The surface covered by this antibody combined a short, highly charged helix with neighbouring strands and loops, where acidic and basic side chains lay among a few aliphatic ones. It belonged to ribosomal protein L24 from Agaricomycotina, possibly represented here by a single domain. All structures and outcomes below were computed predictions, and none was tested in an experiment.

Target: MSSPLSKELRSKHTTRSLPIRKDDEVLIVRGKYKGREGKVTQVYRKKWVIHVERVHVEKSNAATVPVGIHPSNVVITNLKLDSDRRAILERKGSKESAKTEKKESGDVEMVE

Starting antibody Fv, heavy and light chains: VH: EVQLLESGGGLVQPGGSLRLSCAASGFISSFRSMNWVRQAPGKGLEWVSSIYSEDGSTYYADSVKGRFTISRDNSKNTLYLQMNSLRAEDTAVYYCAGDGFRPSKRVWGQGTTVTVSS VL: DIQMTQSPSSLSASVGDRVTITCRSSQRIEMWLNWYQQKPGKAPKLLIFVIEFLASGVPSRFRGSGSETDFTLTISGLQPEDSATYYCQQSYSTSTTFGGGTKVEIK

Here is the predicted structure of the unmutated complex.
């Protein structure tokens, strides 16, 4: 169950899409809720939907329920990184890394 | 919301150097990238340089490659632009800008003026 | 670097008019096109992101459209406070370049 990455993330990680996870940040690009941004609060792989923070509907009984959003209708704009996800990205990046150019770093170690 | 404030502008002769600073009121690591954008008097906006939070990678406009260096100090929440071998065409207001991870998050400073004149 | 070409460079219009500004990229930038508004002596302000989505607080009279290389900003019902210079910007590449700007003046 995968969603497209933003252009910046595709360039950095040398991949076009990833399986979407809870706590990833997304932009909804298609459907009724397009233009909304938020963190993924739930991923329902069996139902092929995600819930995005603050994307709800109000039922007639005044209860609010999350809206199911199809992963193909979102773009991942920020990745939740943990050790297994870093490993996935490293594995995908190593298939591409033989052709990767050197990157420049502008970090300042310490300035005082 | 993080606020940005540039400093270090001034008058300098051609061939000279200046270092610009951009102080943030919050964590600069909260942006996906930090950027310098300049605007010559009466002209449009020109992207100058970017530095990315995740890996510290840097990028430069062709017009400044080899002369300018972008850097950051995350512990001080400060972005820098070292400008060497300055030319008259580098005369501009220099803006510090932060691009958030969400495409809707774009934060700009007020600008600092650099004048390169003999 | 991706070149962004805006037209017109300036225009003059009356309150209530519909104005259209175009932006063309030198290569495909997919959906990664933003619009900025800049008033004299001020920093640019994000107006529209990802072609069509209004930034917070931006009135609905502003509309963005387009795809790939050709993009349009439309102001329907021009207001006095819309007097400003407008810039497109691509955020497709790490070299996030701007168009040349369009100055909008009120007659």
């Amino acid at each position: 169950m995968s969603s497209p990455l933003s252009k910046e993330l595709r360039s950095k990680h040398t991949t076009r899409s990833l399986p979407i996870r809870k706590d990833d940040e997304v932009l909804i690009v298609r459907g009724k809720y397009k233009g909304r941004e938020g963190k993924v609060t739930q991923v329902y792989r069996k139902k092929w939907v995600i819930h995005v923070e603050r994307v709800h509907v109000e039922k007639s009984n005044a209860a609010t329920v999350p809206v199911g959003i199809h992963p193909s209708n979102v773009v991942i704009t920020n990745l939740k990184l943990d050790s297994d996800r870093r490993a996935i990205l490293e594995r995908k990046g190593s298939k591409e890394s033989a052709k990767t150019e050197k990157k420049e770093s502008g970090d300042v170690e310490m300035v005082e | 919301e993080v606020q940005l404030l540039e400093s270090g502008g001034g008058l300098v002769q051609p061939g000279g150097s200046l270092r610009l600073s951009c102080a943030a009121s919050g964590f600069i690591s909260s942006f996906r990238s930090m950027n310098w954008v300049r605007q010559a008097p009466g002209k449009g906006l020109e992207w100058v340089s970017s530095i990315y939070s995740e890996d510290g990678s840097t990028y430069y406009a062709d017009s400044v490659k080899g002369r300018f260096t972008i850097s950051r100090d995350n512990s001080k929440n400060t972005l820098y632009l070292q400008m060497n071998s300055l030319r008259a065409e580098d005369t501009a207001v220099y803006y510090c800008a932060g691009d958030g991870f969400r495409p809707s998050k774009r934060v700009w400073g007020q600008g600092t003026t650099v004048t390169v004149s003999s | 670097d991706i070149q962004m070409t805006q037209s017109p460079s300036s225009l003059s219009a009356s309150v209530g008019d519909r104005v259209t500004i175009t932006c063309r990229s030198s290569q495909r930038i997919e959906m990664w096109l933003n619009w900025y508004q800049q008033k004299p002596g001020k920093a640019p302000k994000l107006l529209i992101f990802v072609i069509e989505f209004l930034a917070s607080g931006v009135p609905s009279r502003f509309r963005g459209s387009g795809s790939e290389t050709d993009f349009t900003l439309t102001i329907s019902g021009l207001q006095p406070e819309d007097s400003a210079t407008y810039y497109c910007q691509q955020s497709y590449s790490t070299s996030t370049t701007f168009g040349g700007g369009t100055k909008v003046e009120i007659k």

Numbering ran sequentially along each chain, following no antibody scheme. In the starting model, heavy CDR-H1 and CDR-H2 and light CDR-L1 and CDR-L3 met the target's helix around K7 to K12. Heavy CDR-H3 and light CDR-L2 covered the strands around target L27, E37 and T77, and the heavy chain also reached the target's C-terminal tail. Each variant was made from the current lead, initially this design, and compared with it.

The first variant changed light S to A at position 91, and predicted binding was essentially unchanged. This CDR-L3 serine had only grazed target E8, and alanine made no lasting contact, so the hydroxyl appeared to contribute little. A backbone hydrogen bond between heavy T58 and target E104 also disappeared, at no evident cost. The starting design remained the lead.

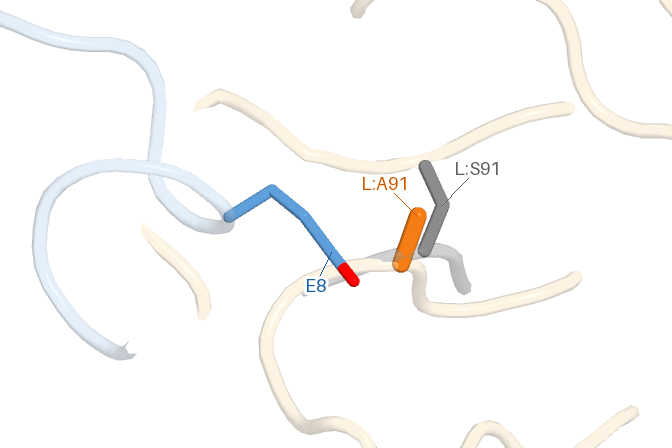
Light S to A at position 91 near target E8, with the old side chain gray, the new one orange and target residues blue. Throughout, dashed lines are the polar contacts of just the one model drawn; the discussion ignores those that don't recur across predictions.

Two CDR-L3 mutations, light T to L at position 94 and T to Y at position 96, were together predicted to stabilize the complex. Neither threonine had engaged the target steadily. L94 now brushed target E8, S11 and K12, while Y96 made no persistent contact. The antibody shifted, giving up heavy-chain contacts with E104 and G106 in the target's tail. Leucine may have offered a better nonpolar surface to the helix, although the separate contributions were unresolved. Both mutations were carried forward.

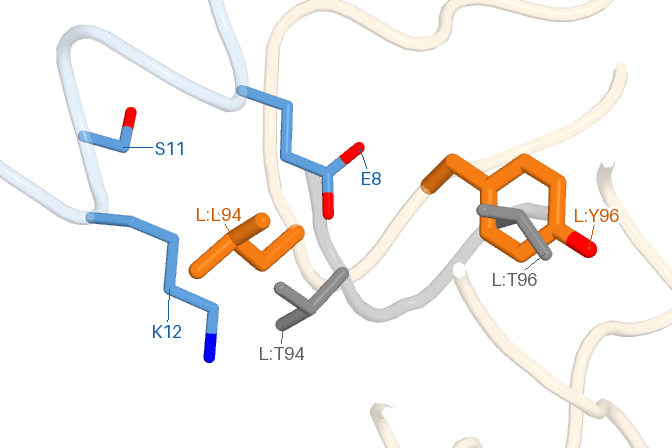
Light T to L at position 94 and T to Y at position 96, with target E8, S11 and K12.

Heavy R to I at position 32, combined with heavy Y to W at position 59, ranked far lower. R32 in CDR-H1 had formed a salt bridge with target E8, and Y59 in CDR-H2 a hydrogen bond with target K12. Isoleucine carries no charge and tryptophan no hydroxyl, so either substitution could have loosened the hold on the helix. The variant could not be placed reliably on the target.

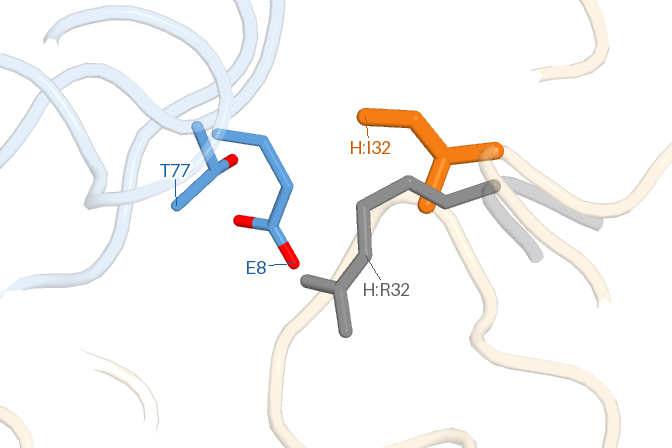
Heavy R to I at position 32, with target E8 and T77.

In CDR-L2, light E to R at position 52 and F to N at position 53 were predicted to be severely damaging. E52 had paired with target K34, while F53 lay against target L27, K34 and G35. No dependable binding geometry emerged. Plausibly, arginine set a positive charge against the lysine, and asparagine took away a broad hydrophobic contact.

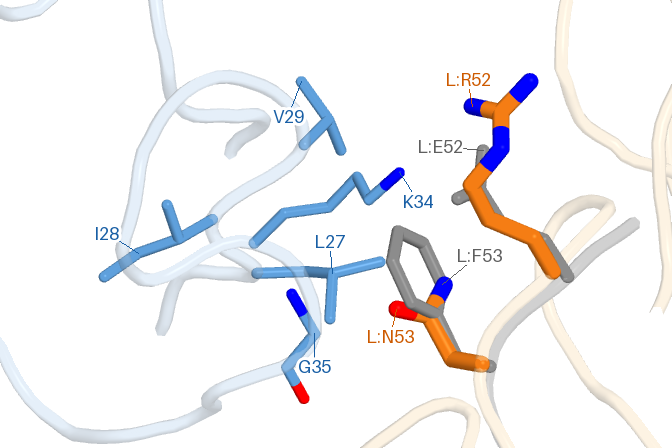
Light E to R at position 52 and F to N at position 53, with target L27, I28, V29, K34 and G35.

A variant pairing light F to G at position 53 with light Y to L at position 92 was expected to hurt greatly. Glycine removed the ring that had covered target L27, K34 and G35, and leucine replaced the CDR-L3 ring resting on target K7. The antibody's placement became uncertain, and the loss could not be assigned to either site.

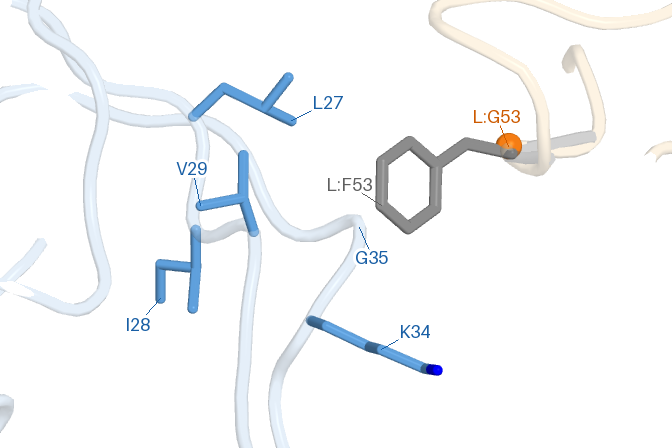
Light F to G at position 53, laid onto the earlier design's pose, with target L27, I28, V29, K34 and G35.

With heavy S to T at position 29 and R to K at position 32, predicted binding improved. Position 29 had no stable target contact before or after. K32 preserved both the packing and the salt bridge with target E8, and in a shifted pose light L94 settled against target K12. The slimmer cation may have let the helix seat more closely, but it was not tried apart from T29. This variant became the current lead.

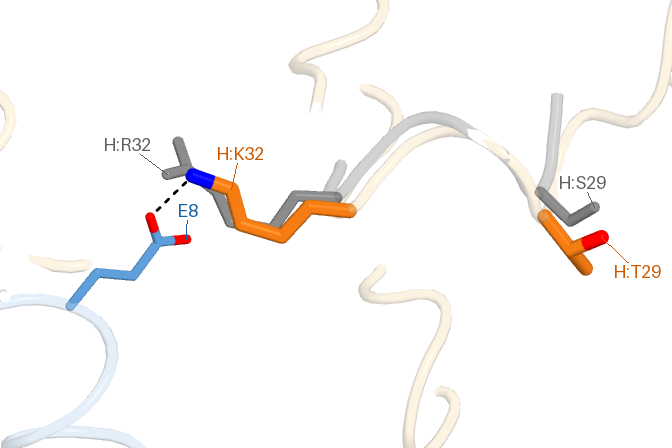
Heavy S to T at position 29 and R to K at position 32, with target E8.

Changing heavy D to P at position 55 and light Y to H at position 92 was predicted to destabilize the complex greatly. D55 in CDR-H2 had made a salt bridge with target K12, whereas proline merely skimmed target E109. H92 retained only a faint contact with target K7. As the antibody moved, heavy Y52 and S57 lost their hydrogen bonds to target E8 and K12, respectively. The polar network around the helix seemed to have come apart, with either mutation a possible cause.

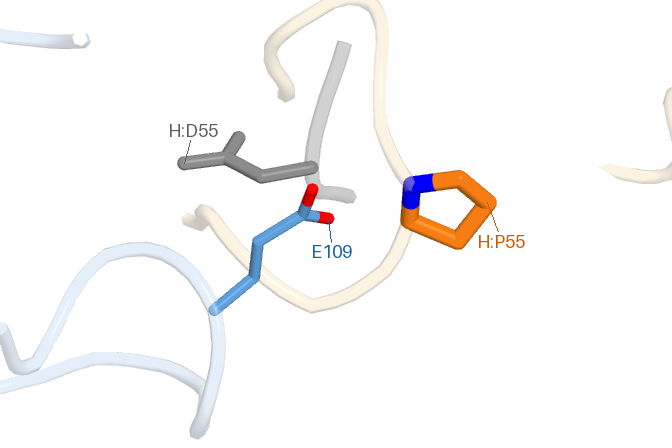
Heavy D to P at position 55, with the old binder laid onto the new pose and target E109 drawn.

Heavy R to L at position 102 and light V to L at position 50 gave a variant that ranked much lower. R102 in CDR-H3 had bridged target E25 and E53 and leaned on E37, an acidic patch suited to arginine despite the nearby target R54. Leucine could not answer those charges, and the extra bulk at light 50 may have crowded target L27, which valine had contacted. The model found no convincing arrangement.

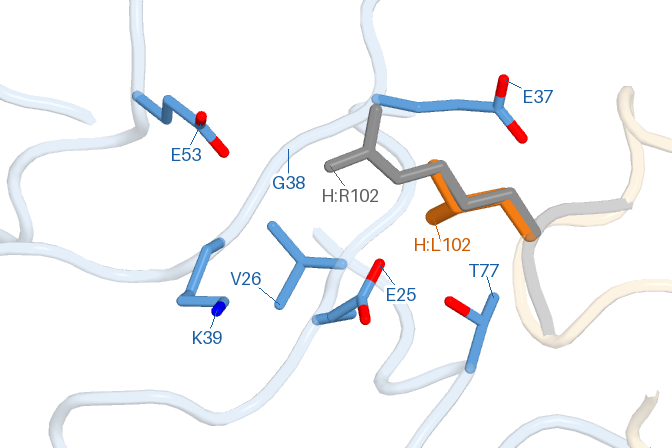
Heavy R to L at position 102, laid onto the earlier design's pose, with target E25, V26, E37, G38, K39, E53 and T77.

Predicted binding fell steeply with heavy F to I at position 101 and light F to Y at position 53. Heavy F101 in CDR-H3 had rested on target N78, and light F53 on the patch around target L27. A branched side chain might have covered the asparagine poorly, or the added hydroxyl might have fitted badly in CDR-L2. With no trustworthy pose, these explanations could not be separated.

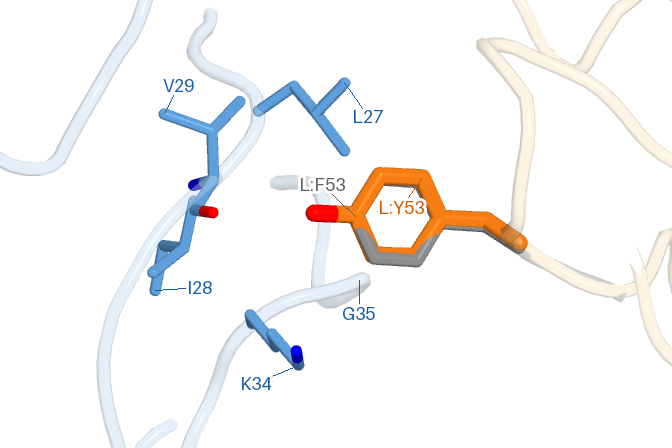
Light F to Y at position 53, laid onto the earlier design's pose, with target L27, I28, V29, K34 and G35.

The combination of heavy K to N at position 32 and F to W at position 101 was expected to hurt badly. Tryptophan still lay against target N78, but asparagine offered target E8 only a neutral hydrogen bond in place of the salt bridge. The shifted pose brought heavy D99 near E8, while heavy Y52 lost E8 and heavy S57 lost target K12. An uncompensated meeting of negative charges was a plausible cause, though the larger ring could also have contributed.

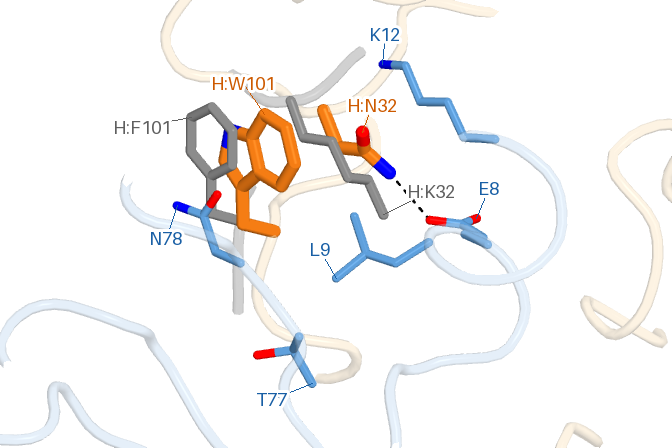
Heavy K to N at position 32 and F to W at position 101, with target E8, L9, K12, T77 and N78.

Heavy S to G at position 57, together with light E to D at position 52, was predicted to be highly damaging. The serine had hydrogen-bonded to target K12, and the glutamate had paired with target K34. Glycine lacks the hydroxyl, and aspartate, though still negative, may have been too short to reach its partner. The antibody no longer took up a well-defined position.

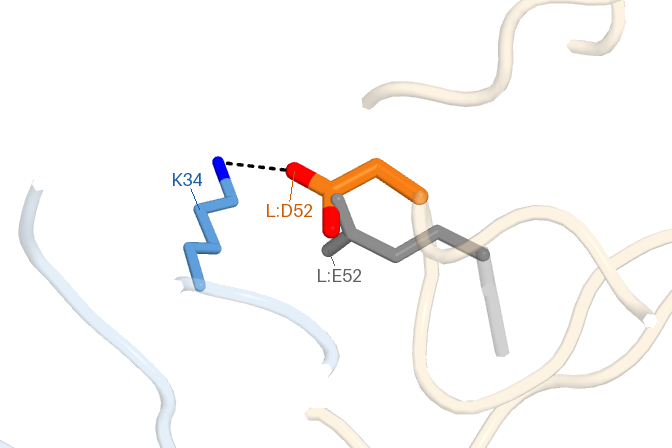
Light E to D at position 52, with target K34.

On its own, light Y to L at position 92 sharply reduced predicted binding. Leucine still contacted target K7, but the pose moved and heavy Y52 lost target E8 and K12. A new salt bridge from heavy E54 to K12 did not compensate. The flat ring on K7 therefore appeared to help orient the whole antibody. This mutation alone might also have explained the earlier result in which it accompanied light G53.

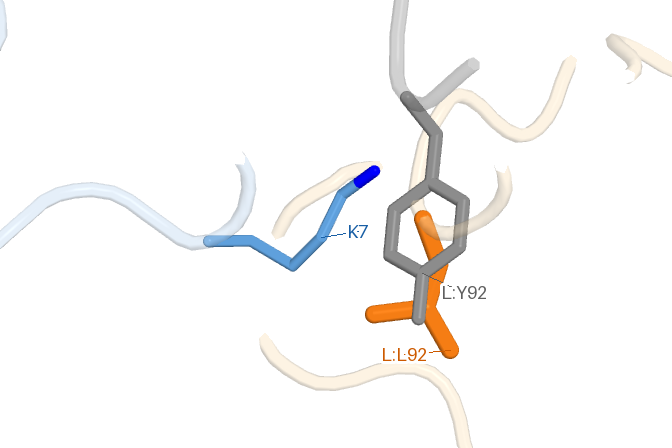
Light Y to L at position 92, with target K7.

The variant with heavy P to V at position 103 and light Y to H at position 92 ranked lower. V103 in CDR-H3 kept proline's contact with target T77 and added a backbone hydrogen bond to target E37, while H92 stayed against target K7. In the altered pose, heavy E54 reached target H13 and L81, but light F49 left target E37 and light F53 left target L27. Those losses may have outweighed the gains, and neither mutation could be singled out.

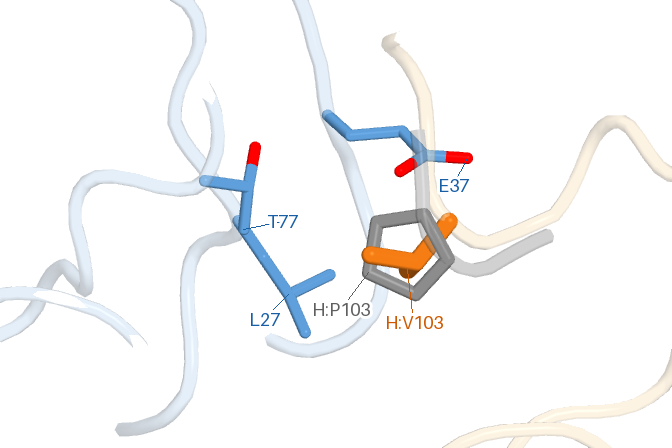
Heavy P to V at position 103, with target L27, E37 and T77.

Truncating heavy Y to A at position 59 was predicted to destabilize the complex markedly. In the current lead the tyrosine had only just reached target K12, and alanine made no steady contact, a difference too small to explain the result. However, the antibody shifted, heavy Y52 lost target E8, and light L94 lost target S11. The ring may have supported neighbouring residues that faced the helix.

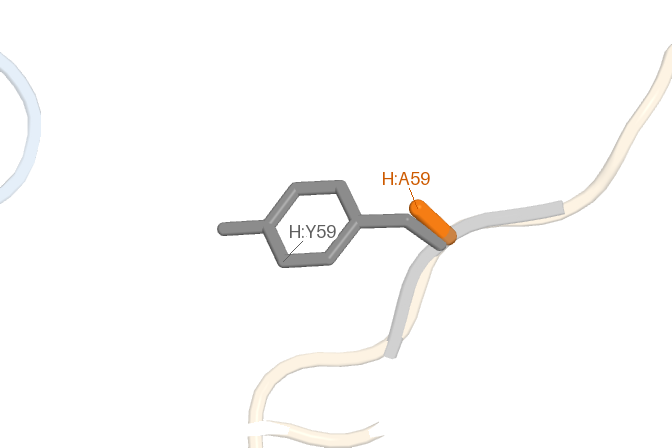
Heavy Y to A at position 59, with the old binder laid onto the new pose and no target residue close enough to draw.

Heavy S to T at position 104 ranked far below the current lead. This CDR-H3 serine had hydrogen-bonded to target E37 through both backbone and side chain. Threonine kept a hydroxyl, yet no reliable complex was modelled, suggesting that its added methyl group crowded the site or disturbed the loop's conformation.

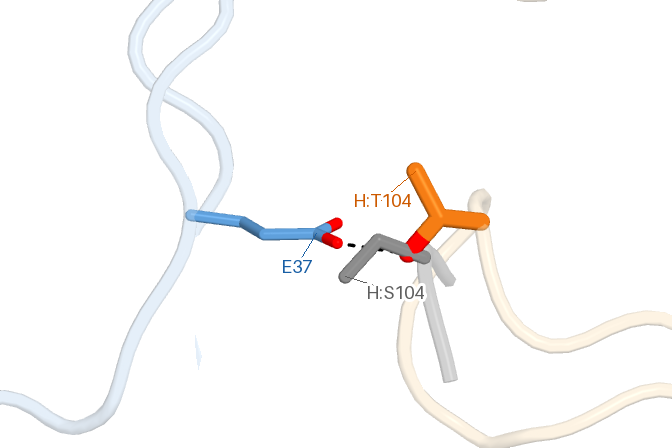
Heavy S to T at position 104, with target E37.

Heavy P to L at position 103 was predicted to be advantageous. Leucine maintained the contact with target T77 and gained a backbone hydrogen bond to target E37, and the pose adjusted to bring heavy E54 against target L81. Replacing proline frees a backbone NH, which may account for the new bond. Valine had made that bond too, in a lower-ranking variant that also carried light H92, so the bond alone did not ensure a gain. L103 was carried forward.

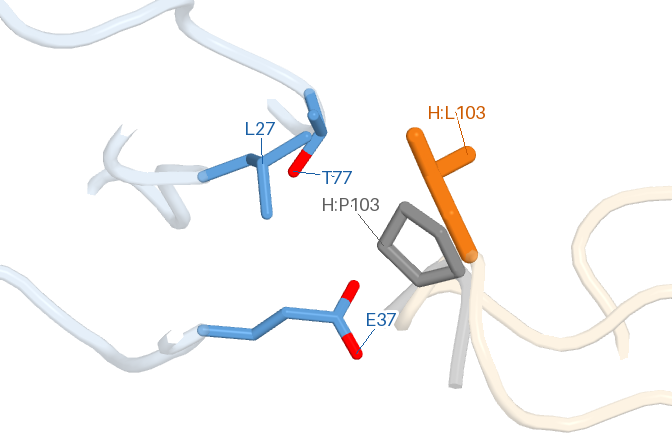
Heavy P to L at position 103, with target L27, E37 and T77.

Predicted binding was reduced by heavy L to Y at position 103 with light S to D at position 95. Tyrosine retained the interactions with target E37 and T77 and added a hydrogen bond to target S6. Position 95 in CDR-L3 had no lasting target contact in either form. The contacts did not explain the decline, which could have come from the bulkier ring or the new charge.

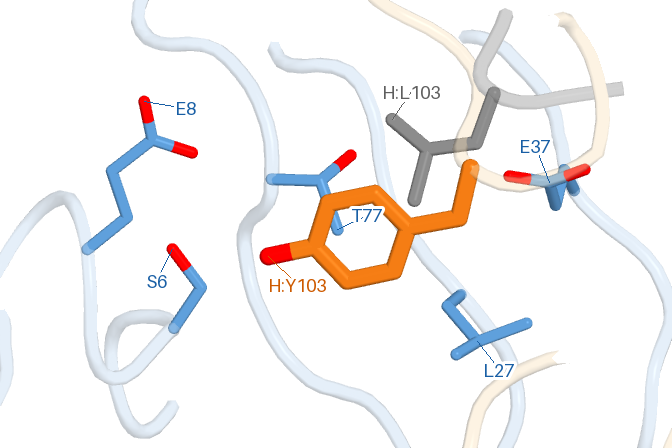
Heavy L to Y at position 103, with target S6, E8, L27, E37 and T77.

Light Y to F at position 92 was predicted to be tolerated, ranking about level with the current lead. Phenylalanine lay on target K7 as tyrosine had, and light M31 gained a contact with target V75. Set beside the leucine variant, this suggested that the ring mattered and the hydroxyl was dispensable. The lead kept its tyrosine.

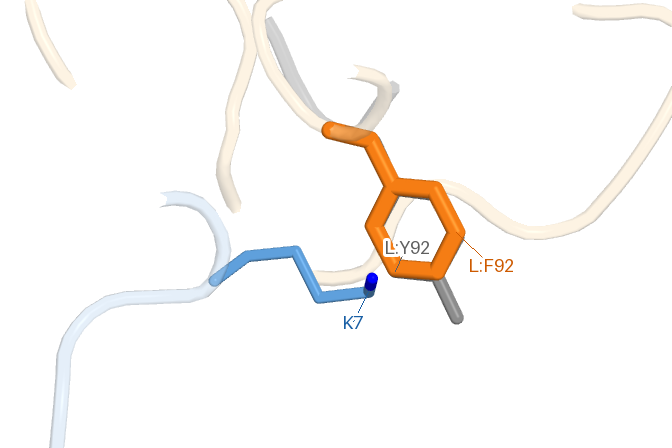
Light Y to F at position 92, with target K7.

The best design overall was the variant that introduced heavy L103, which also carried heavy T29 and K32 and light L94 and Y96. It ranked far above the starting antibody, and its interface was predicted with confidence.

Final antibody Fv: VH: EVQLLESGGGLVQPGGSLRLSCAASGFITSFKSMNWVRQAPGKGLEWVSSIYSEDGSTYYADSVKGRFTISRDNSKNTLYLQMNSLRAEDTAVYYCAGDGFRLSKRVWGQGTTVTVSS VL: DIQMTQSPSSLSASVGDRVTITCRSSQRIEMWLNWYQQKPGKAPKLLIFVIEFLASGVPSRFRGSGSETDFTLTISGLQPEDSATYYCQQSYSLSYTFGGGTKVEIK

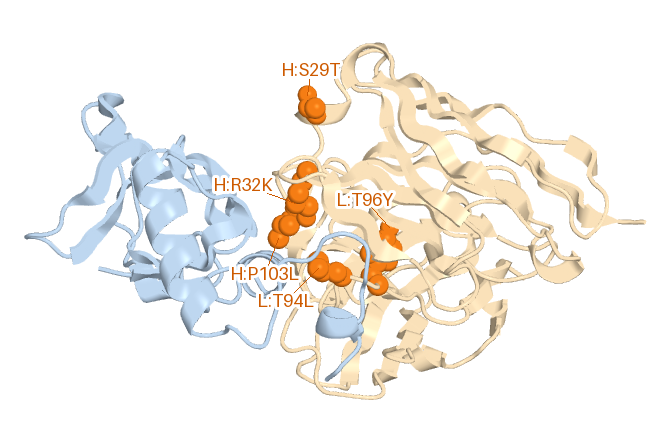
The whole final complex, with the target pale blue, the binder pale orange and side chains that differ from the start as orange spheres.

At the target's helix, the predictions favored a cation at heavy 32 for E8, with heavy Y52, D55 and S57 supplying polar partners for E8 and K12, and heavy Y59 retained nearby. They favored tyrosine or phenylalanine at light 92 against target K7, and leucine at light 94, introduced together with Y96, along the helix face. Contacts with the target's tail appeared dispensable.

Across the strands, the favored heavy CDR-H3 placed F101 on target N78, R102 between target E25 and E53, L103 on target T77, and a small serine at 104 against target E37. Light V50 and F53 covered target L27, and light E52 paired with target K34, though the evidence for these three, and for F101 and R102, came only from paired mutations.

The clearest changes to avoid were leucine at light 92, alanine at heavy 59 and threonine at heavy 104. Variants that removed or reversed a salt-bridging charge in the loops also consistently ranked lower. Overall, the predictions favored matching the target's charges, keeping the aromatic rings, and adding moderate aliphatic bulk only where the existing polar network survived.